Designing a Minibinder Against a Superoxide Dismutase Family Protein: Annotated Mutants

The target is a superoxide dismutase family protein from Paracoccus suum, possibly shown here as a single domain.

Target sequence: MAHSVAEVSNAEGKPLGSVRIADTASGELHVIVDLKDLPPGGVHAIHIHEFGKCEPPTFESAGGHLAGGKKHGAMDPGGQHQGDLPNVTVAADGTAKVEFFTNGVKVADVTDADGGAIVVHAKPDDYTSQPSGAAGDRIACGVFAAAK

Starting binder: SEEEMLREEAERLLGKPERVLNQLKEKAEGNPEAAFKIGIFKMMIEMAEKMFERGEDYRRIIEILKKLISEMRDEYLKVIKEKKRNQ

This is the structural model for those sequences.
Amino acid sequence: MAHSVAEVSNAEGKPLGSVRIADTASGELHVIVDLKDLPPGGVHAIHIHEFGKCEPPTFESAGGHLAGGKKHGAMDPGGQHQGDLPNVTVAADGTAKVEFFTNGVKVADVTDADGGAIVVHAKPDDYTSQPSGAAGDRIACGVFAAAK
Amino acid sequence: SEEEMLREEAERLLGKPERVLNQLKEKAEGNPEAAFKIGIFKMMIEMAEKMFERGEDYRRIIEILKKLISEMRDEYLKVIKEKKRNQ
């Protein structure tokens, strides 16, 4: 089964950890978030974005969410984007370590010719506002490496 | 089979050009050079869709789509840089 890792850095290039994705036998995507040195107690949106390009400081180069022809957010009747993921909460020690499964995305979808990126936002996803859940600025980004 | 794998890959890739084009259109409002290229990209997407509907060579469709996606991504990046410079 294929997997990929995105090494995540902030706008200053400081490494903040990684996000791992893996295909599974059921067809769901296994996502493991392992981030550090984030402001304690924050809640942040994370999303899979269309392009594998993380140009600081805004990371606009990653494009919009990996959308699949749908609207943003699990709480919108037209949602959700393939790249929409649950919010992550930063622990008191500045780490965010969580795993979950999501549907509609395979490793090949984010490791192809245009690649894909994981983007951490300043604010939580409200799961309904268009186009990005009112998640605010992009504060960290990582490009998914070639599939293994 | 190889043909089934190529068909699945081509079908998966067909959804990407329109997504990328829509993001480009959002950023390109008021940019006449980008608007011209958007028109060309639209025609190329429609051609690739028709090739797929006809069951044409899926390997060739995949290569066309990858190049198209790459060109549209490059235009998107150009447009966002130009927009920031002009503001």

All structures and effects described here come from computed interface predictions; none was measured in an experiment.

1. The first mutant carries Q23L and R73D, and it is a poorer predicted binder than the starting design, which therefore remains the template. Position 23 lies on the binder's first helix and position 73 on its last. Leu23 gives up a polar amide for a greasy side chain, while Asp73 turns a positive charge negative. The model finds no dependable placement for either protein, so the contacts cannot say which mutation does the harm.

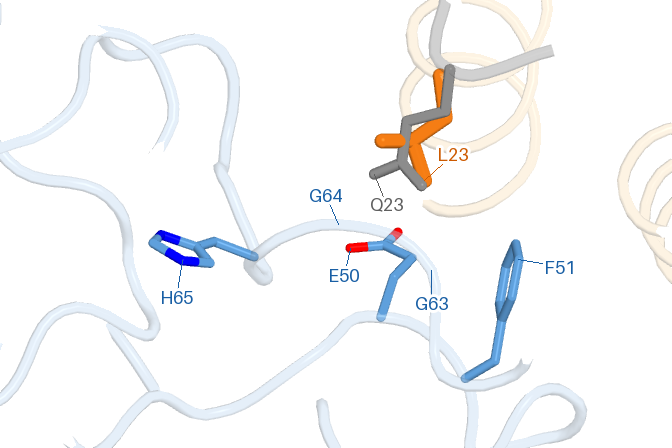
Close-up of Q23L, with the old side chain gray, the new one orange and target residues including Glu50, Phe51 and His65 blue. Throughout, dashed lines are the polar contacts of just the one model drawn; some don't hold up in repeat predictions, and the text doesn't count them.

2. The next mutant combines K16R, on the first helix, with L77Y, on the last. Predicted binding is essentially unchanged, and the template stays as it was. This mutant does settle into a defined pose. Arg16 forms salt bridges with target Glu50 and Asp112 and hydrogen-bonds to the backbone of Glu50; Tyr77 rests against target Phe51, Lys53 and Ser61 and hydrogen-bonds to the Ser61 backbone. Arginine keeps lysine's positive charge, which probably suits those acids, yet these contacts bring no predicted gain.

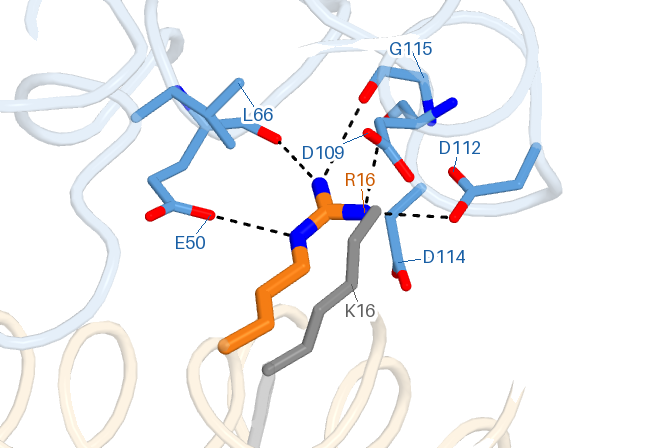
Close-up of K16R, with target residues Glu50, Asp109, Asp112 and Asp114 among those drawn.

3. K16N and K27N, both on the first helix, are predicted to impair binding, so neither is kept. Each replaces a long, positively charged side chain with a short, neutral one. Losing charge near an acidic patch is a plausible cost at position 16, but no reliable pose is available before or after, and the two mutations are not separated.

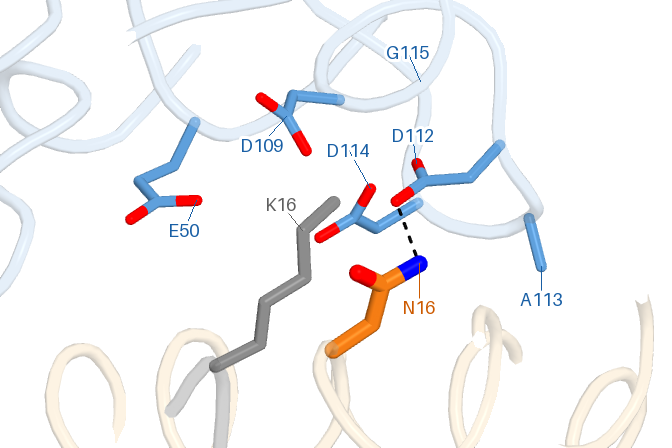
Close-up of K16N, with target residues Glu50, Asp109, Asp112 and Asp114 among those drawn.

4. Here R12D, on the first helix, joins K84E, near the end of the last. The mutant is computed to bind about as well as the template, which is retained. Both mutations swap a positive charge for a negative one, a drastic chemical change with no clear predicted effect. Without a trustworthy pose on either side, the contacts offer no explanation.

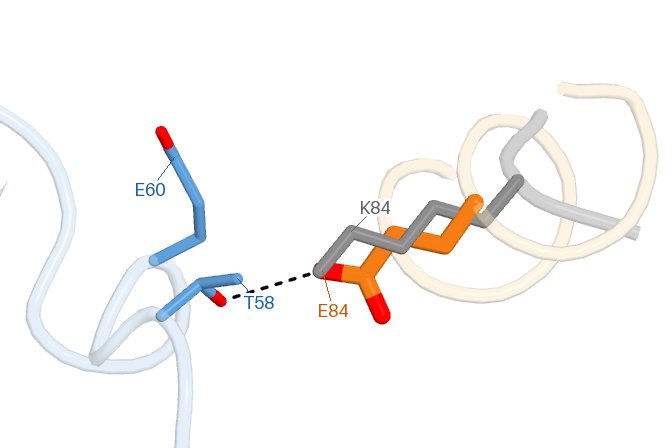
Close-up of K84E, with target residues Thr58 and Glu60 drawn.

5. R19Q, on the first helix, is paired with Y76W, on the last, and predicted binding is weaker than the template's. Gln19 keeps polarity but drops the positive charge; Trp76 stays aromatic but is bulkier and has no hydroxyl. Either change could matter. The pose is uncertain in both proteins, so the loss cannot be assigned, and the template carries on unaltered.

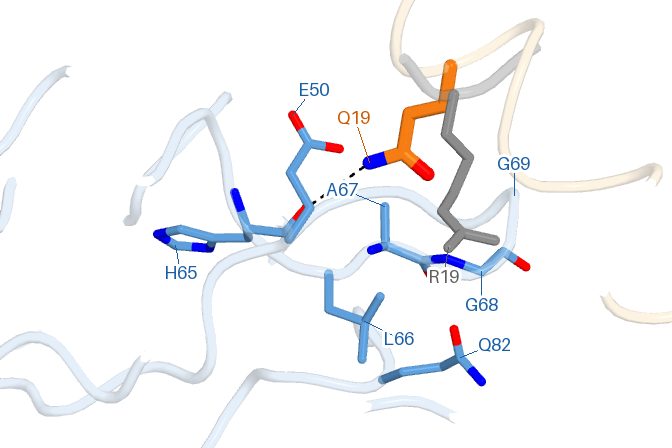
Close-up of R19Q, with target residues Glu50, Leu66, Ala67 and Gln82 among those drawn.

6. K16L, tested alone, is computed to be unfavorable, and Lys16 stays in the template. Leucine is hydrophobic and uncharged, so it cannot form the salt bridges open to a lysine or arginine. That loss of charge is a reasonable inference for the result, although no firm pose exists here to confirm it. As a single mutation, it does tie the predicted weakening to position 16.

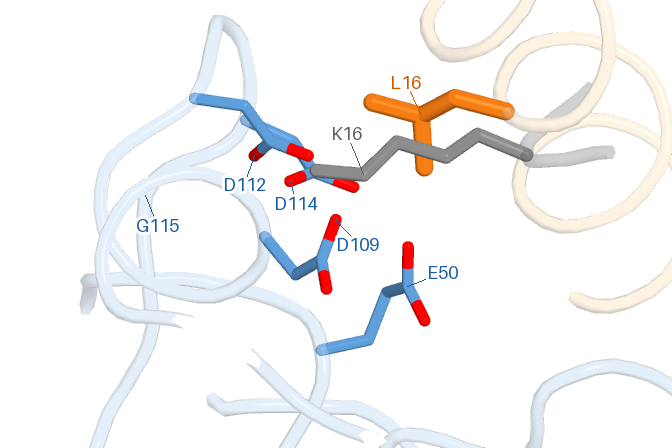
Close-up of K16L, with target residues Glu50, Asp109, Asp112 and Asp114 among those drawn.

7. R73F and L77N, both on the last helix, together make a poorer predicted binder; the template is unchanged. Phe73 replaces a charged side chain with an aromatic one, and Asn77 replaces a hydrophobic side chain with a polar one. The pair thus reverses the chemical character of two nearby positions. Which reversal counts more is unknown, since neither protein has a well-defined predicted interface.

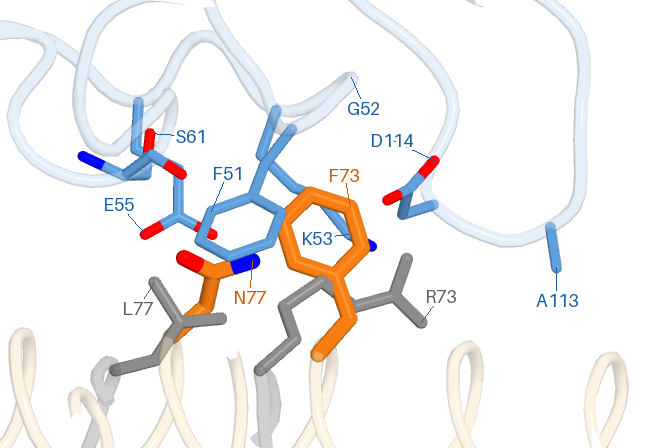
Close-up of R73F and L77N, with target residues Phe51, Lys53, Ser61 and Asp114 among those drawn.

8. The mutant with E9Q, on the first helix, and R73K, on the last, is predicted to improve binding, and both mutations enter the template. The interface now resolves. Lys73 lies against target Phe51 and Asp114 and hydrogen-bonds to the backbone of Asp114, whereas Gln9 has no lasting contact with the target. A positive side chain beside an aspartate is likely to be welcome, but arginine also supplies that charge, so the contacts do not fully explain the gain or divide it between the two mutations.

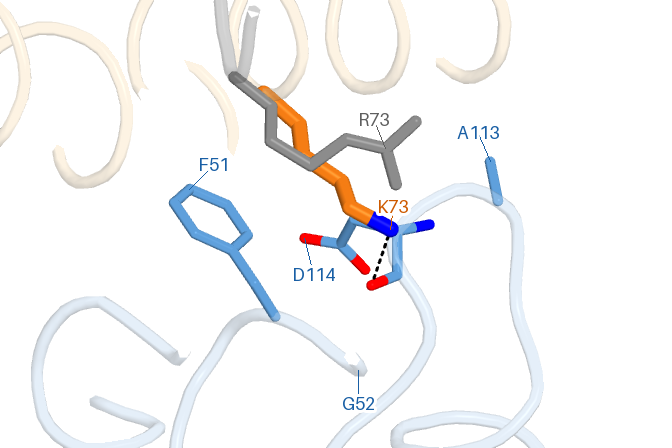
Close-up of R73K, with target residues Phe51, Gly52, Ala113 and Asp114 drawn.

9. K16E and V20A, one helical turn apart on the first helix, are predicted to impair binding severely, and the template keeps Lys16 and Val20. In the template, Lys16 touches target Glu50 and forms salt bridges with Glu50, Asp112 and Asp114, while Val20 lies against Glu50 and Phe51. The mutant has no settled pose. Glu16 would probably be repelled by those acids, and Ala20 offers less surface, though their separate costs are not known.

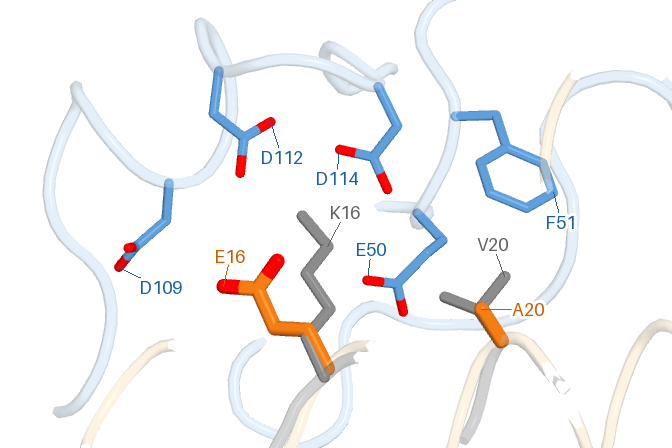
Close-up of K16E and V20A, with the mutant laid onto the earlier pose and target residues Glu50, Phe51, Asp112 and Asp114 among those drawn.

10. M43A, on the middle helix, leaves predicted binding much as it was, and the template retains Met43. Neither side chain has a stable target contact, which fits the small effect. Elsewhere, Lys16 gains a hydrogen bond to the backbone of target Asp109 and Gln23 comes to rest against Glu50. These extra contacts do not translate into a clear predicted advantage.

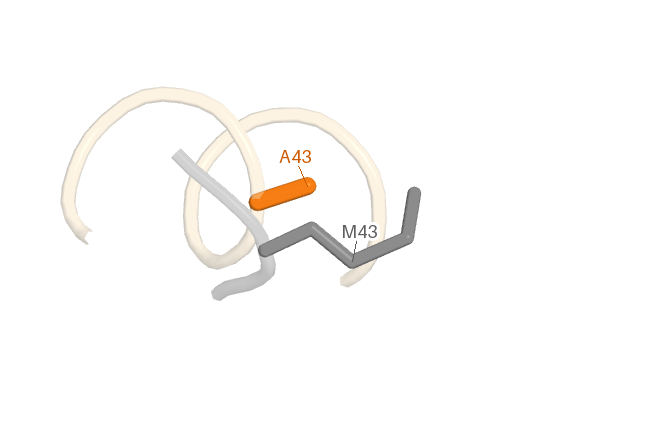
Close-up of M43A, where no target residue is close enough to be drawn.

11. M44K, on the middle helix, and Y58K, on the last, yield a mutant of roughly equal predicted strength; neither mutation is carried forward. Both positions lack steady contact with the target before and after, so adding two positive charges there has little to act on directly. One change appears at a distance: Arg12 loses its hydrogen bond to the backbone of target Gly104, with no appreciable predicted penalty.

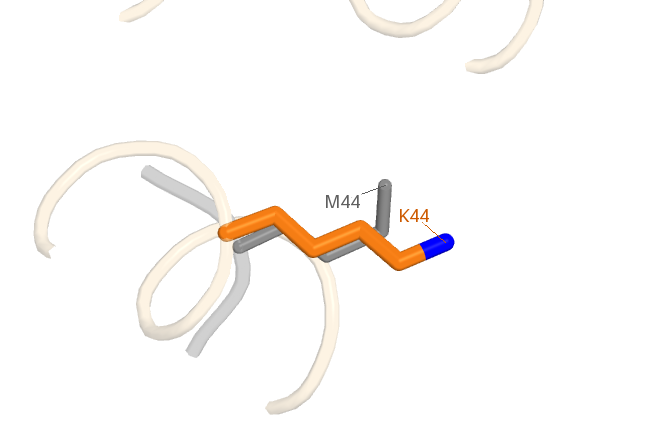
Close-up of M44K, where no target residue is close enough to be drawn.

12. R12H, on the first helix, is computed to be neutral, and Arg12 remains in the template. Arg12 forms a salt bridge with target Asp109, hydrogen-bonds to the Gly104 backbone and lies along Lys106. His12 instead touches Ala108 and Asp109 and hydrogen-bonds to Asp109. Other contacts shift as well: Gln23 gains Glu50 and Gly64, while Lys16 gains a hydrogen bond to the Gly115 backbone but loses its salt bridge with Asp112. Lys27 and Ile80 also let go of Glu60 and Ser61, respectively. Keeping a polar partner for Asp109 may help to balance the exchange.

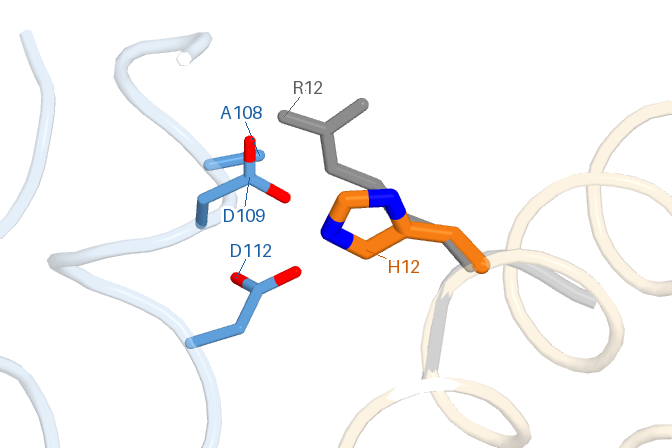
Close-up of R12H, with the old binder laid onto the new pose and target residues Ala108, Asp109 and Asp112 drawn.

13. K16F, on the first helix, comes with K81S, on the last, and the mutant is a poorer predicted binder. The template is kept. Its Lys16 bridges target Glu50, Asp112 and Asp114, and its Lys81 pairs with Glu55. Phe16 and Ser81 carry no charge, so neither can replace those salt bridges, and the confident pose disappears. This mutant alone does not show how the loss is shared.

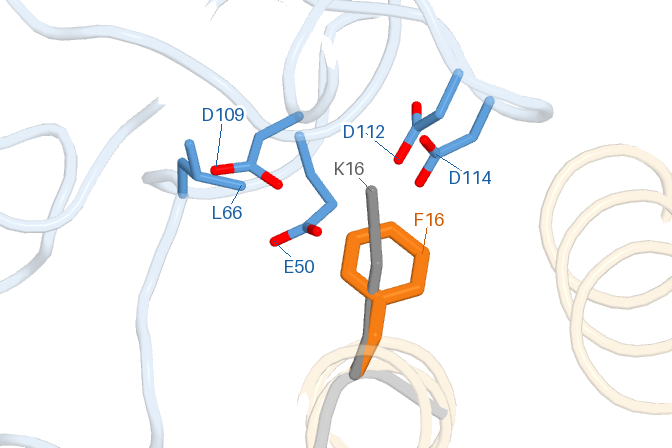
Close-up of K16F from the mutant with K81S, laid onto the earlier pose, with target residues Glu50, Asp109, Asp112 and Asp114 among those drawn.

14. Y76F and L77A, neighbors on the last helix, weaken predicted binding, and the template stands. Tyr76 rests on target Phe51 and Gly63 and hydrogen-bonds to the Glu60 backbone; Leu77 covers Lys53 and Ser61. Phe76 has no hydroxyl for such a hydrogen bond, and Ala77 is smaller. Both losses could contribute, but the mutant's pose is not reliable enough to separate them.

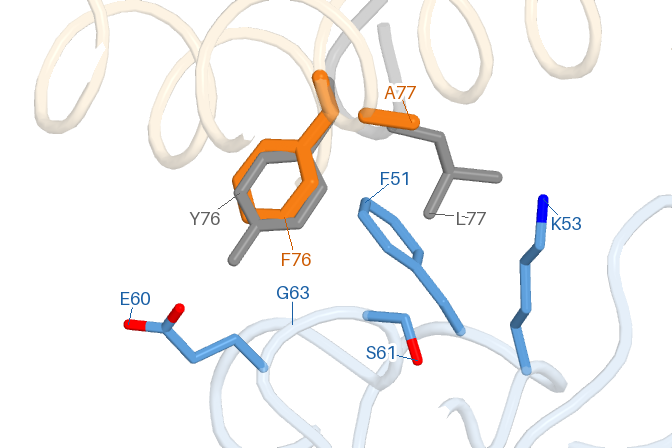
Close-up of Y76F and L77A, with target residues Phe51, Lys53, Glu60, Ser61 and Gly63 drawn.

15. K73A and I80R, both on the last helix, are computed to be strongly unfavorable together, so the template does not change. Lys73 contacts target Phe51 and Asp114, including a hydrogen bond to the Asp114 backbone; Ile80 sits against Glu60 and Ser61. Ala73 gives up both length and charge. Arg80 could in principle attract Glu60, yet no stable pose shows it doing so, and the individual effects remain unresolved.

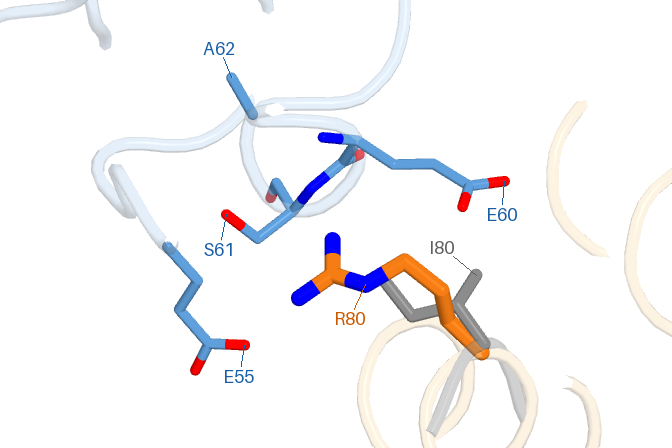
Close-up of I80R, with the mutant laid onto the earlier pose and target residues Glu55, Glu60, Ser61 and Ala62 drawn.

16. With R19H on the first helix and I80H on the last, predicted binding is much weaker, and both original residues stay. Arg19 forms a salt bridge with target Glu50 and lies against Ala67, while Ile80 contacts Glu60 and Ser61. Histidine is shorter than arginine and less reliably charged, which may cost the Glu50 contact. It also puts a polar ring where isoleucine was. The pose is lost, and the blame cannot be divided.

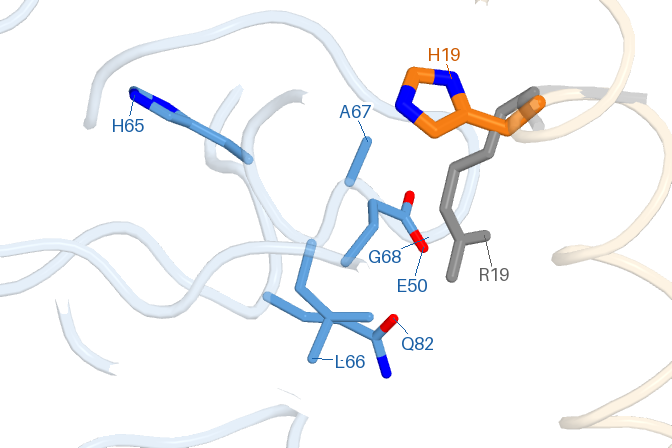
Close-up of R19H, with target residues Glu50, Leu66, Ala67 and Gln82 among those drawn.

17. K16F now appears by itself, and it is predicted to impair binding; Lys16 stays. The template's salt bridges from Lys16 to target Glu50, Asp112 and Asp114 have no equivalent from an uncharged phenylalanine, which probably accounts for much of the loss. The model again finds no dependable pose. This single mutation shows that Phe16 is enough to weaken predicted binding without any change at Lys81.

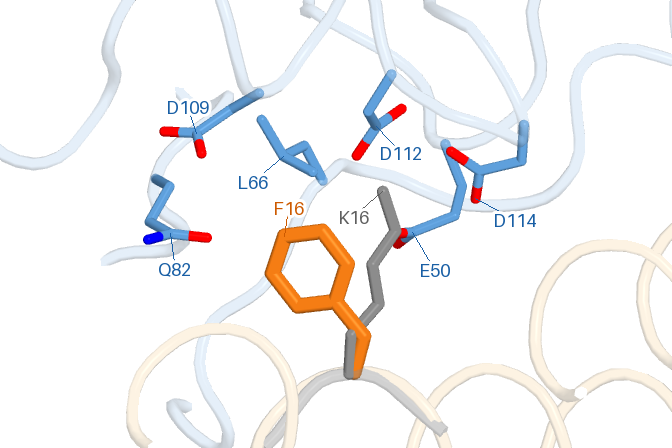
Close-up of K16F alone, laid onto the earlier pose, with target residues Glu50, Asp109, Asp112 and Asp114 among those drawn.

18. P17A, on the first helix, is a far better predicted binder and becomes part of the template. Neither Pro17 nor Ala17 has a lasting target contact, so the benefit is indirect. Proline fits poorly within a helix and alanine fits well, so a better-formed helix is a plausible cause. Around it, Gln9 gains a hydrogen bond to target Asp112, Arg12 reaches Ala108 and Leu13 reaches Asp112. In exchange, Arg12 loses its Gly104 and Asp109 polar contacts, and Lys16 its salt bridge with Asp112.

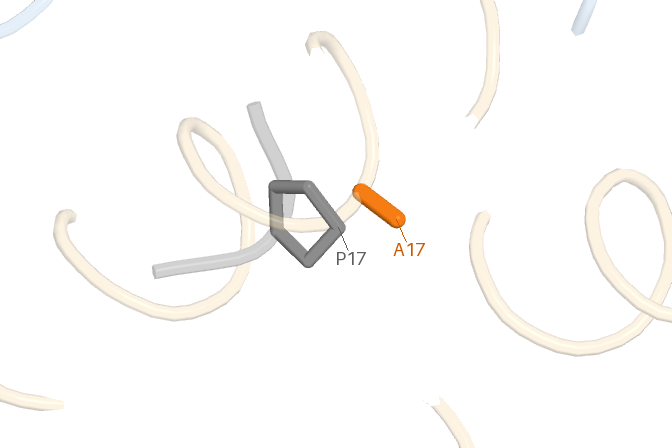
Close-up of P17A, where no target residue is close enough to be drawn.

19. Q9E, on the first helix, and K66R, on the last, are together predicted to impair binding severely, and the template is left as it was. Gln9 loses its hydrogen bond to target Asp112 on becoming Glu9, whose negative charge is probably unwelcome there. Lys66 loses its salt bridge with the same aspartate; Arg66 keeps the charge, so charge alone does not explain that loss. Arg12 and Lys16 regain salt bridges with Asp109 and Asp112, but Leu13 loses Asp112 and Lys16 loses two backbone hydrogen bonds.

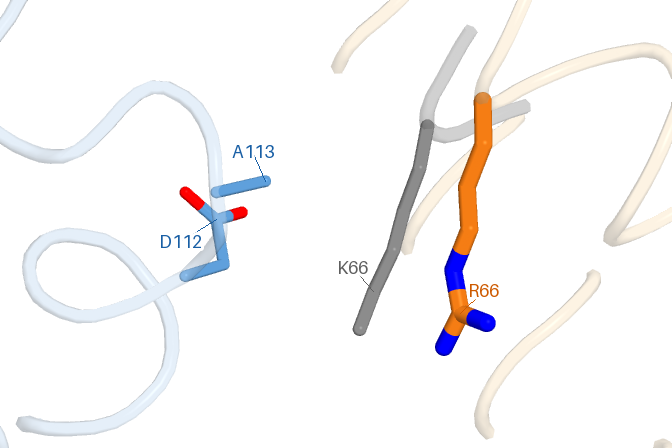
Close-up of K66R, with target residues Asp112 and Ala113 drawn.

The best predicted binder is mutant 18, which combines E9Q, R73K and P17A. It is computed to be far stronger than the starting design, with a confidently predicted interface.

Final binder: SEEEMLREQAERLLGKAERVLNQLKEKAEGNPEAAFKIGIFKMMIEMAEKMFERGEDYRRIIEILKKLISEMKDEYLKVIKEKKRNQ

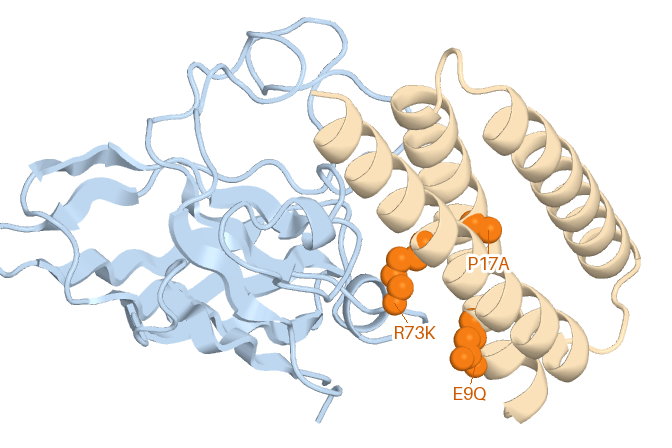
The whole final complex, with the target pale blue, the binder pale orange and the side chains that differ from the start as orange spheres.

What this target wants from a binder, as far as the predictions go, is two helices that bring positive charge to its acidic loops and hydrophobic surface to the ground between them. On the first helix, position 16 gives the clearest lesson: they favor lysine near Glu50 and Asp112, while leucine and phenylalanine each weaken predicted binding on their own. Arginine appears tolerable, though it was tried only alongside L77Y. Arg19 serves Glu50, and Val20 covers Glu50 and Phe51. Gln9 and Gln23 add polar contacts.

On the last helix, Lys66 and Lys73 pair with Asp112 and Asp114, while Tyr76, Leu77 and Ile80 supply the larger contact surfaces. The predictions favor keeping this pattern, but replacements at these positions always came in pairs, so their separate costs remain uncertain. Position 12 is more forgiving, and the middle helix has little direct say.

Avoid placing negative charge opposite the target's acids, trimming the contact surfaces, or leaving a proline within the first helix. P17A, tested alone, is a reminder that a residue without target contacts can still matter greatly to predicted binding.